Designing a nanobody against a Marinobacterium YqcC-like protein

The target is a YqcC-like domain-containing protein from Marinobacterium, and the sequence used may be just one domain of it. The binding site combines a largely hydrophobic helical surface, which also carries an arginine and a histidine, with the neighbouring loops.

Target sequence: MTPAQQILPILMDIEREMRALELWSESMPDAEALMSQQPFCIDTLDFHEWVQWLLLPRLQHIVLEQLPLPESCSVAPMAEEAFKQISDDTGCLLQLLEELDRAVTDAS

Starting nanobody: EVQLVESGGGVVQPGRSLRLSCAASGFTLIDYQMHWVRQAPGKGLEWIGNIILPWLPKYNPSLKSLVTISRDDSTNTLYLQMNSLRAEDTAIYYCAKSDRDLFTGKGSGGIDYWGKGTLVTVSS

Predicted starting complex, target first:
Amino acid sequence: MTPAQQILPILMDIEREMRALELWSESMPDAEALMSQQPFCIDTLDFHEWVQWLLLPRLQHIVLEQLPLPESCSVAPMAEEAFKQISDDTGCLLQLLEELDRAVTDAS
Amino acid sequence: EVQLVESGGGVVQPGRSLRLSCAASGFTLIDYQMHWVRQAPGKGLEWIGNIILPWLPKYNPSLKSLVTISRDDSTNTLYLQMNSLRAEDTAIYYCAKSDRDLFTGKGSGGIDYWGKGTLVTVSS
């Protein structure tokens, strides 16, 4: 199974779940916020904004352009911490992010 | 070993354009934010801009109309296009790598590698 066949369905499922949780926005954050040098733009973005506007588009670019995957991916621990502030059940979204971490790391 | 090698500098007449390249090795370009920075004679470092994704460049507002940053992730190369060059654009131009791994969050958030620079002299 190619990286695209393995990773793209996970990205689509993450988007679908984020939309269902109302964690998906039509408005892109300011460019300054996207430029943060802090881990996962923690000082300028909510975590779900970082996922929507940086993580998913970057991985899609990597997979569709057949670029080298990163050697490891570890976004699920940050997601678990960030989602504590969300009252809705984020268990499915967290599981998808754990699957993404494994799929990217294993395919690399 | 991580290396950043700038090229494309030289002497150019005012009003002309110049494209600089930064060839990266020892790491994968897409995993990190990359910057262009310059230093004019006798002055401090001036941030030119960075590029997060091919469609997401960000520029120093004072230079925005004069520069374009692009990246070719398949060749691990960063580019700086400069247009309508002026004498005040004479400087050593550096590419620089952030140490923030975008997928694990590891790093200090600072610049861990600089290229040696390429000199651009704008002179009639």

Every structure here is a prediction, and every statement about binding is inferred from those predictions rather than measured. Residues are numbered sequentially along each chain, not by an antibody scheme. Each variant alters the current lead, meaning the best nanobody so far, which at first is the starting design.

1. Q: The binder's Pro57, in CDR2, has no steady contact with the target. What does P57K do?

A: The variant is a better predicted binder and becomes the current lead. Lys57 only grazes target Ala31 and Met35, but the binder's neighbouring Leu56 now packs against both. Removing the proline may let the loop settle more comfortably, although two contacts elsewhere are lost.

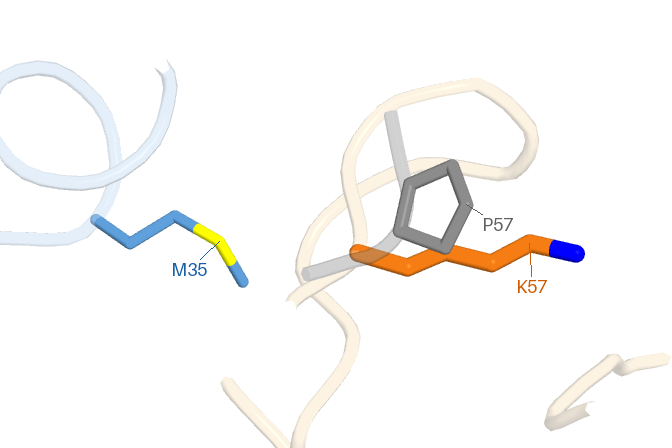
P57K beside target Met35, with the old side chain gray, the new one orange and the target blue. In every panel, a dashed line is a polar contact in that particular model; the text counts only contacts that most of the models share.

2. Q: Phe103 in CDR3 nestles among target Leu55, Arg58, Leu59, Ile62, Pro70 and Cys73, and its backbone hydrogen-bonds to that of target Ser74. How does F103S fare?

A: It scores below the current lead. Serine keeps the backbone bond and the Pro70 contact and hydrogen-bonds to target Arg58, but the other packing disappears. Polar contacts apparently cannot replace a ring filling this hydrophobic pocket.

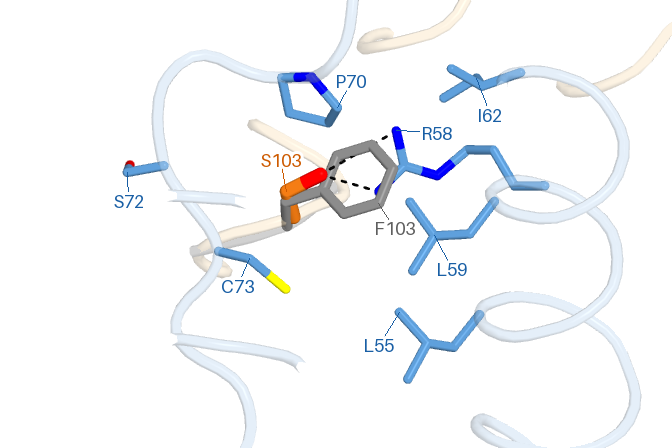
F103S with target Leu55, Arg58, Leu59, Ile62, Pro70 and Cys73.

3. Q: Leu53 in CDR2 rests against target Arg58. What follows from L53F?

A: Predicted binding is far weaker. The ring reaches target Leu54 as well as Arg58, while the binder's Thr104 loses target Ser72. Extra bulk here may disturb the fit elsewhere.

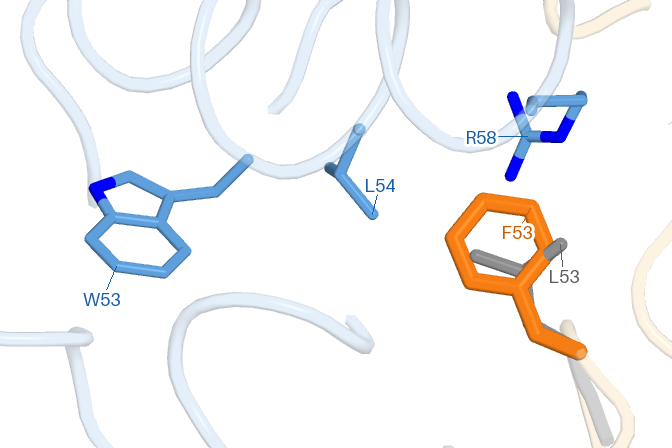
L53F with target Trp53, Leu54 and Arg58.

4. Q: Ser98 in CDR3 hydrogen-bonds to target Gln37. What happens when S98T adds a methyl group?

A: The variant scores about level with the current lead and is not kept. Threonine packs against Gln37 instead of bonding to it, seemingly an even trade.

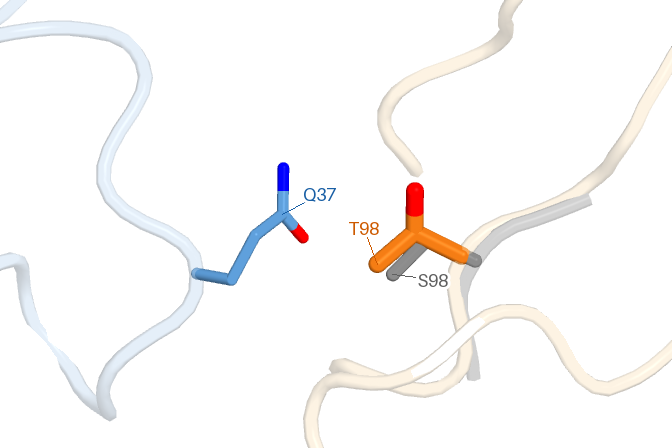
S98T with target Gln37.

5. Q: Ile30 in CDR1 lies against target Arg58, His61 and Ile62, with a backbone hydrogen bond to Arg58. How does I30Q compare?

A: It is a poorer predicted binder. Glutamine keeps that bond, touches target Ile62 and Leu67, and bonds to the backbone of target Pro68, but no longer packs against Arg58 or His61. A longer, polar side chain probably suits this hydrophobic patch less well.

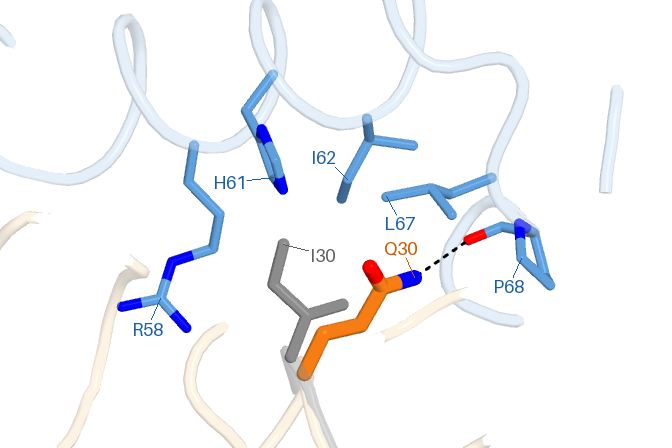
I30Q with target Arg58, His61, Ile62, Leu67 and Pro68.

6. Q: Arg100 in CDR3 hydrogen-bonds to the backbone of target Gln37 and lies along Gln38 and Pro39 in the same loop. What does the charge reversal R100E do?

A: It is expected to hurt badly. Glutamate retains Pro39 and bonds to the backbone of target Phe40, but both it and the binder's Ser98 lack the former bonds to Gln37. Arginine's reach and hydrogen-bond donors may organize this polar part of the interface.

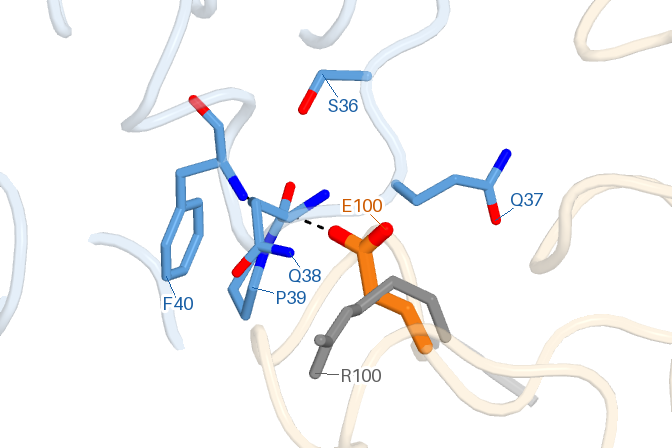
R100E with the target loop from Ser36 to Phe40.

7. Q: The binder's Ile30 contacts target Arg58, His61 and Ile62, while Lys58 in CDR2 forms a salt bridge with target Glu32. What is the effect of I30V/K58G?

A: This variant is predicted to bind more tightly, and both changes enter the current lead. Val30 keeps the backbone bond to target Arg58 and the packing against Ile62, while Gly58 gives up the salt bridge and merely brushes target Met35. The contacts do not explain the gain, and neither change can be credited alone.

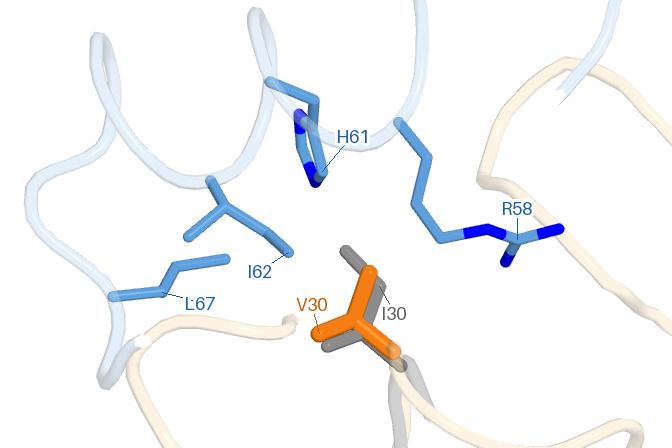
I30V with target Arg58, His61, Ile62 and Leu67.

8. Q: Gly105 in CDR3 makes only faint contact with target Pro39 and Phe40. How does G105V fare?

A: It scores far below the current lead. Valine packs against Phe40, but the binder's Trp55 loses target Pro57 and its Thr104 loses target Ser72. The loop may depend on glycine's small size or backbone freedom.

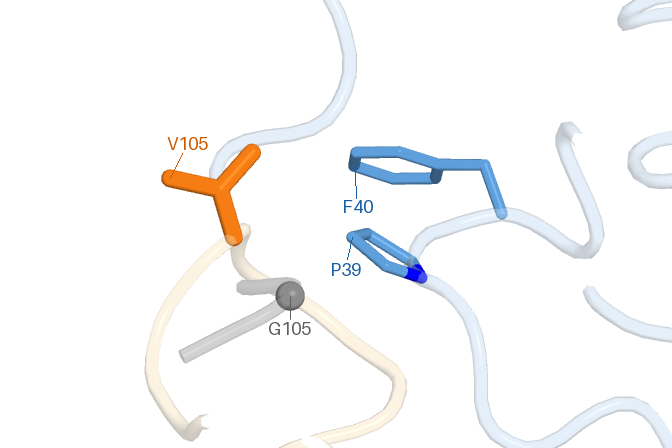
G105V with target Pro39 and Phe40.

9. Q: The binder's Phe103 fills the pocket lined by target Leu55, Arg58, Leu59, Ile62, Pro70 and Cys73. What happens with another hydrophobic residue, as in F103I?

A: The result is a far poorer predicted binder. The complex cannot be modelled with confidence, so no new contacts can be described. Together with F103S, this suggests that the pocket favors the ring's size and shape, beyond simple hydrophobicity.

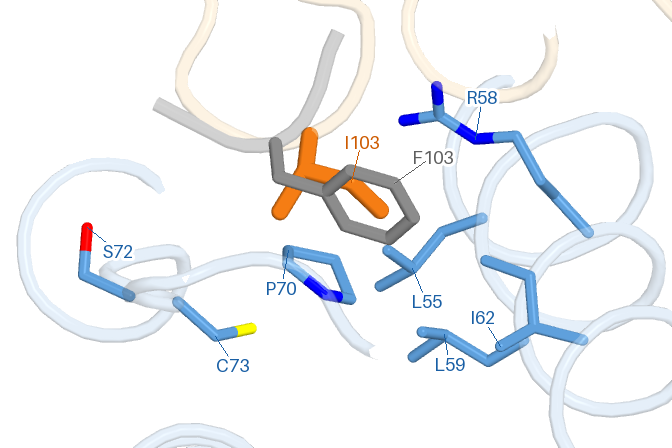
F103I with target Leu55, Arg58, Leu59, Ile62, Pro70 and Cys73.

10. Q: Asn50 in CDR2 scarcely reaches target Met35. What does lengthening it with N50Q do?

A: Predicted binding is essentially unchanged, and Asn50 stays. Glutamine does pack against Met35, but that contact appears to add little.

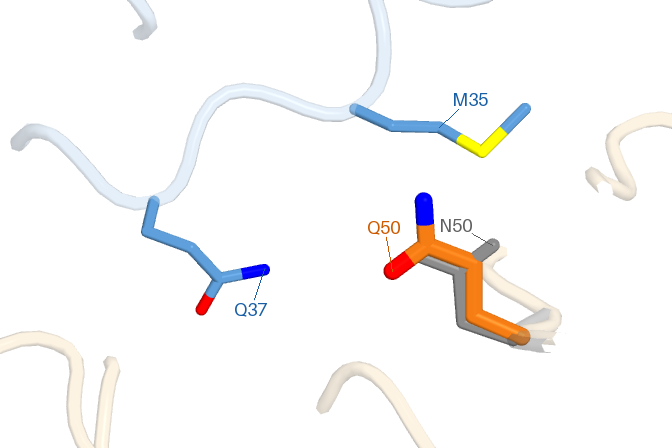
N50Q with target Met35 and Gln37.

11. Q: Leu102 in CDR3 leans on target Arg58. What follows from L102F?

A: The variant scores above the current lead and replaces it. Phe102 keeps Arg58 and also reaches target Trp50, Leu54 and Leu55. The ring probably covers hydrophobic helix surface that leucine leaves unused, outweighing a lost bond between the backbone of the binder's Ile52 and target Arg58.

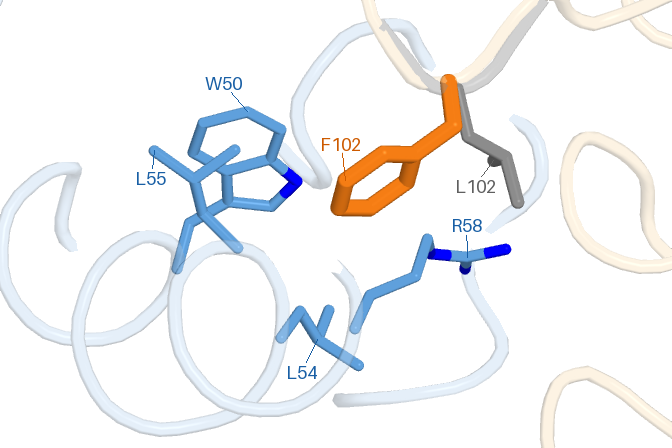
L102F with target Trp50, Leu54, Leu55 and Arg58.

12. Q: Pro54 in CDR2 sits against target His61. How does P54H compare?

A: It is predicted to bind more weakly. The new histidine hardly meets His61, and the binder's adjacent Trp55 loses its packing against target Pro57 and His61. Proline likely holds the loop in a shape that presents this tryptophan.

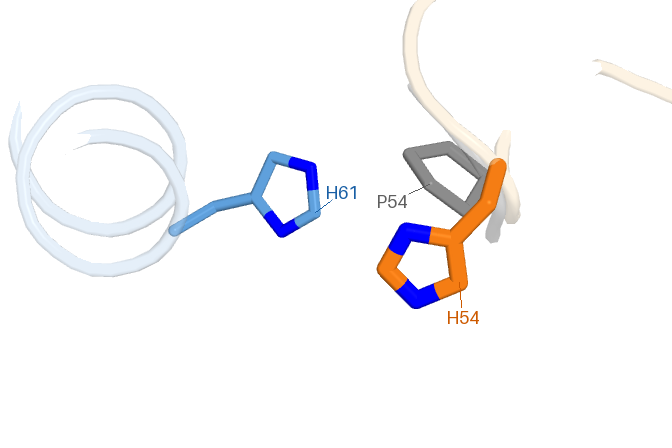
P54H with target His61.

13. Q: The binder's Leu53 still packs against target Arg58 alone. What is the effect of L53Y?

A: The change is expected to hurt greatly. Tyrosine packs against target Leu54 and Arg58 and hydrogen-bonds to both, to Leu54 through its backbone. These added contacts do not explain the drop, but the parallel with L53F suggests that an aromatic ring fits poorly here.

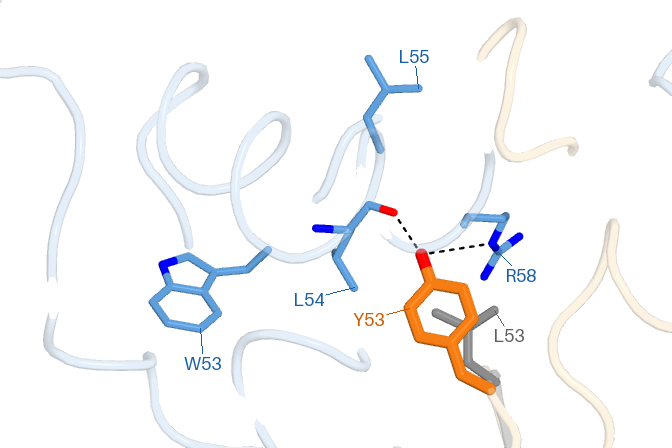
L53Y with target Trp53, Leu54, Leu55 and Arg58.

14. Q: Val30 in CDR1 touches target Ile62 and Leu67, and its backbone bonds to target Arg58. What does V30Y do?

A: It makes a much poorer predicted binder. Tyrosine keeps those contacts, packs against target Pro68 and bonds to its backbone. Glutamine makes the same bond and also scores lower, so this position seems to prefer a compact aliphatic residue.

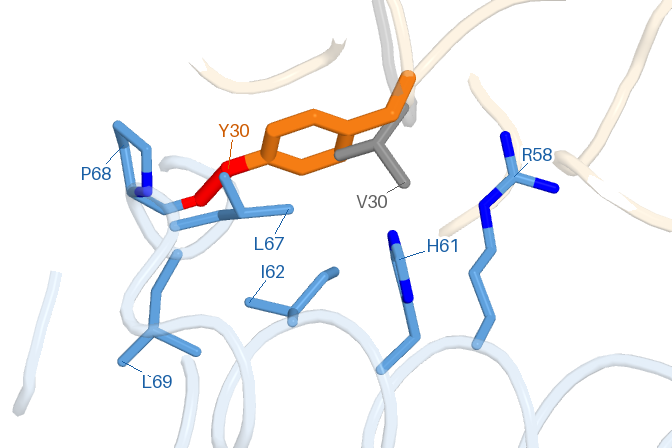
V30Y with target Arg58, His61, Ile62, Leu67, Pro68 and Leu69.

15. Q: The binder's Gly105 skims target Pro39 and Phe40. What happens with G105W?

A: The variant scores below the current lead. Tryptophan packs against target Pro39, Phe40 and Ser74, but the binder's Phe103 loses target Leu55 and its backbone bond to Ser74. As with valine, a side chain here appears to gain local contact at the expense of the existing fit.

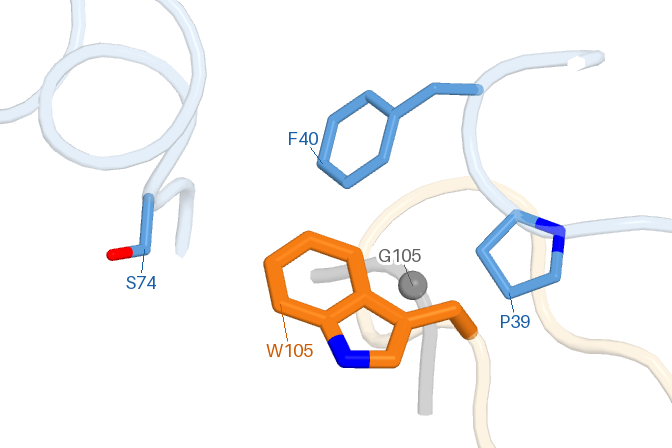
G105W with target Pro39, Phe40 and Ser74.

16. Q: Thr104 in CDR3 rests on target Ser72. How does T104A fare?

A: Weaker binding is predicted. Alanine makes no lasting contact, and the binder's Phe103 loses target Cys73 and the backbone bond to target Ser74. Threonine may brace its neighbour against this target loop.

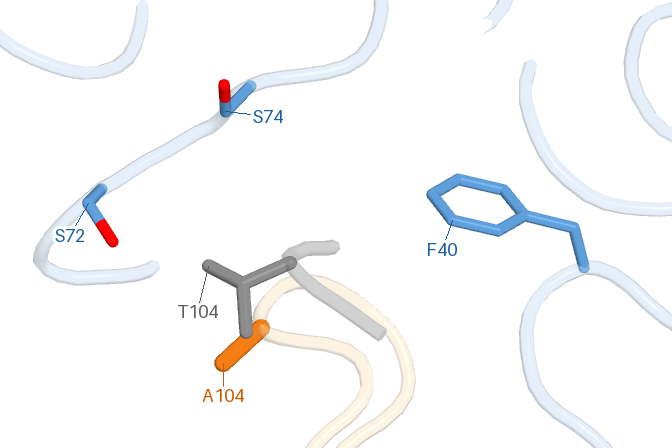
T104A with target Phe40, Ser72 and Ser74.

17. Q: The binder's Leu53 lies against the positively charged target Arg58. What follows from L53D?

A: It scores about the same as the current lead, which keeps leucine. Aspartate forms a salt bridge with Arg58, while the binder's Val30 loses its backbone bond to that arginine and its contact with target Leu67. The gains and losses may roughly cancel.

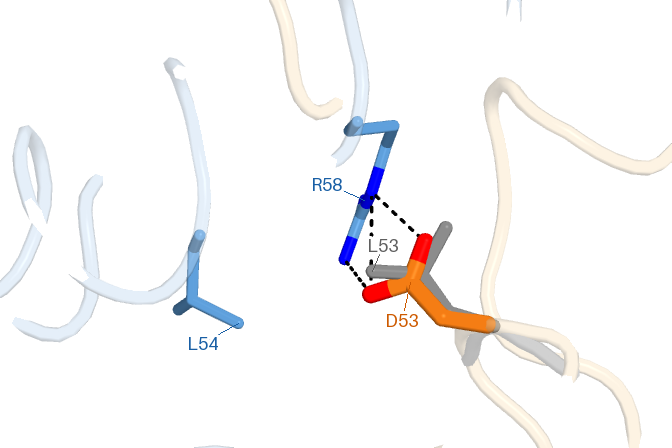
L53D with target Leu54 and Arg58.

18. Q: In CDR3, Phe102 covers target Trp50, Leu54, Leu55 and Arg58, and Gly105 grazes target Pro39 and Phe40. What does F102L/G105P do?

A: The pair is predicted to bind far more weakly. Leu102 retains only Arg58, Pro105 packs against Phe40, and the binder's Thr104 loses target Ser72. Variant 11 suggests that removing the ring is costly, and proline may add strain, though it is not tested alone.

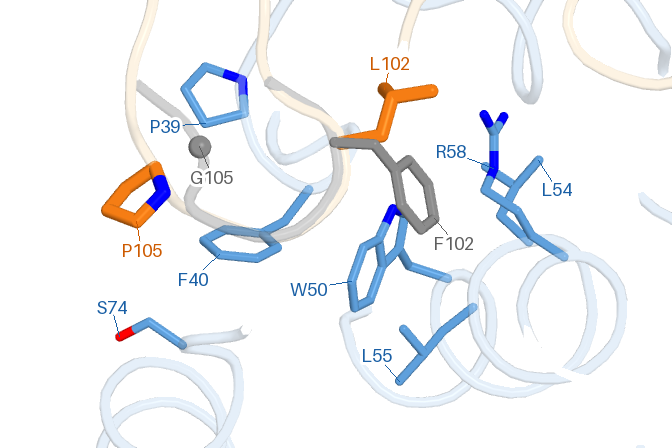
F102L/G105P with target Pro39, Phe40, Trp50, Leu54, Leu55 and Arg58.

19. Q: Trp55 in CDR2 lies across target Pro57 and His61. How does W55P compare?

A: It scores far below the current lead. Proline has no stable contact with the target, and the binder's Leu56 loses target Met35. The change probably removes a broad packing surface and reshapes the loop as well.

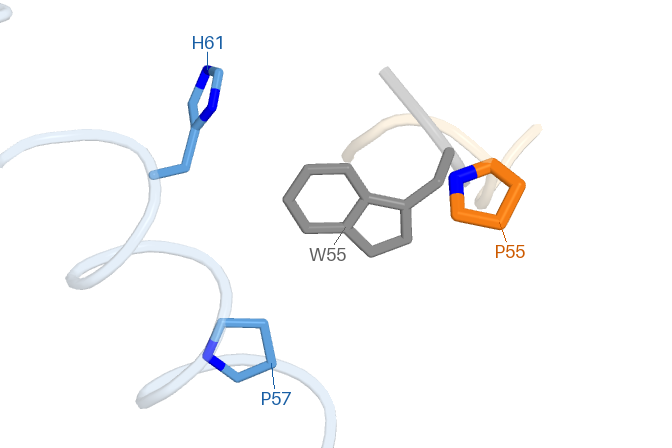
W55P with target Pro57 and His61.

The best design overall is variant 11, which carries I30V/P57K/K58G/L102F. It is a far better predicted binder than the starting nanobody, and its interface is modelled with confidence.

Final nanobody: EVQLVESGGGVVQPGRSLRLSCAASGFTLVDYQMHWVRQAPGKGLEWIGNIILPWLKGYNPSLKSLVTISRDDSTNTLYLQMNSLRAEDTAIYYCAKSDRDFFTGKGSGGIDYWGKGTLVTVSS

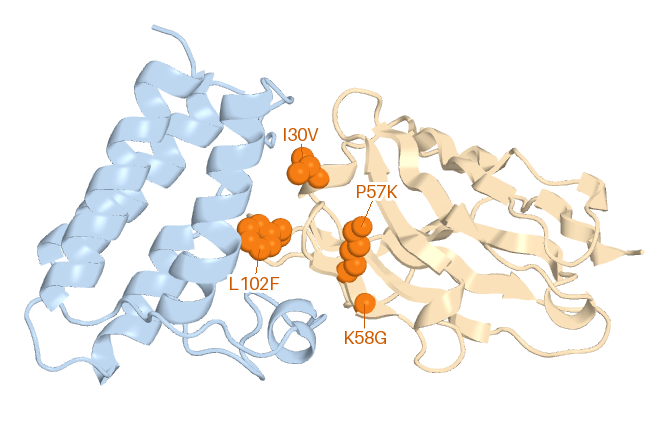
The final complex, with the target pale blue, the binder pale orange and the side chains that differ from the start as orange spheres.

For this target, the predictions favor two adjacent aromatic rings in CDR3: Phe102 on target Trp50, Leu54 and Leu55, and Phe103 in the pocket around target Leu59, Ile62 and Pro70. Both also contact target Arg58. Threonine at 104 and glycine at 105 appear to keep this loop seated, while arginine is preferred over glutamate at 100, facing the target loop from Gln37 to Pro39.

In CDR2, the predictions favor Pro54 and Trp55 against target His61, and lysine over proline at binder position 57. Position 53 accepts leucine or aspartate beside target Arg58. In CDR1, position 30 does best with a compact hydrophobic side chain near target Ile62, with valine favored in combination with the binder's Gly58.

The changes to avoid, by these predictions, are aromatic rings at binder position 53, long or bulky polar residues at 30, side chains at 105, and loss of the rings at 55, 102 or 103. Extra contacts alone are a poor guide, since several variants add them and still score lower.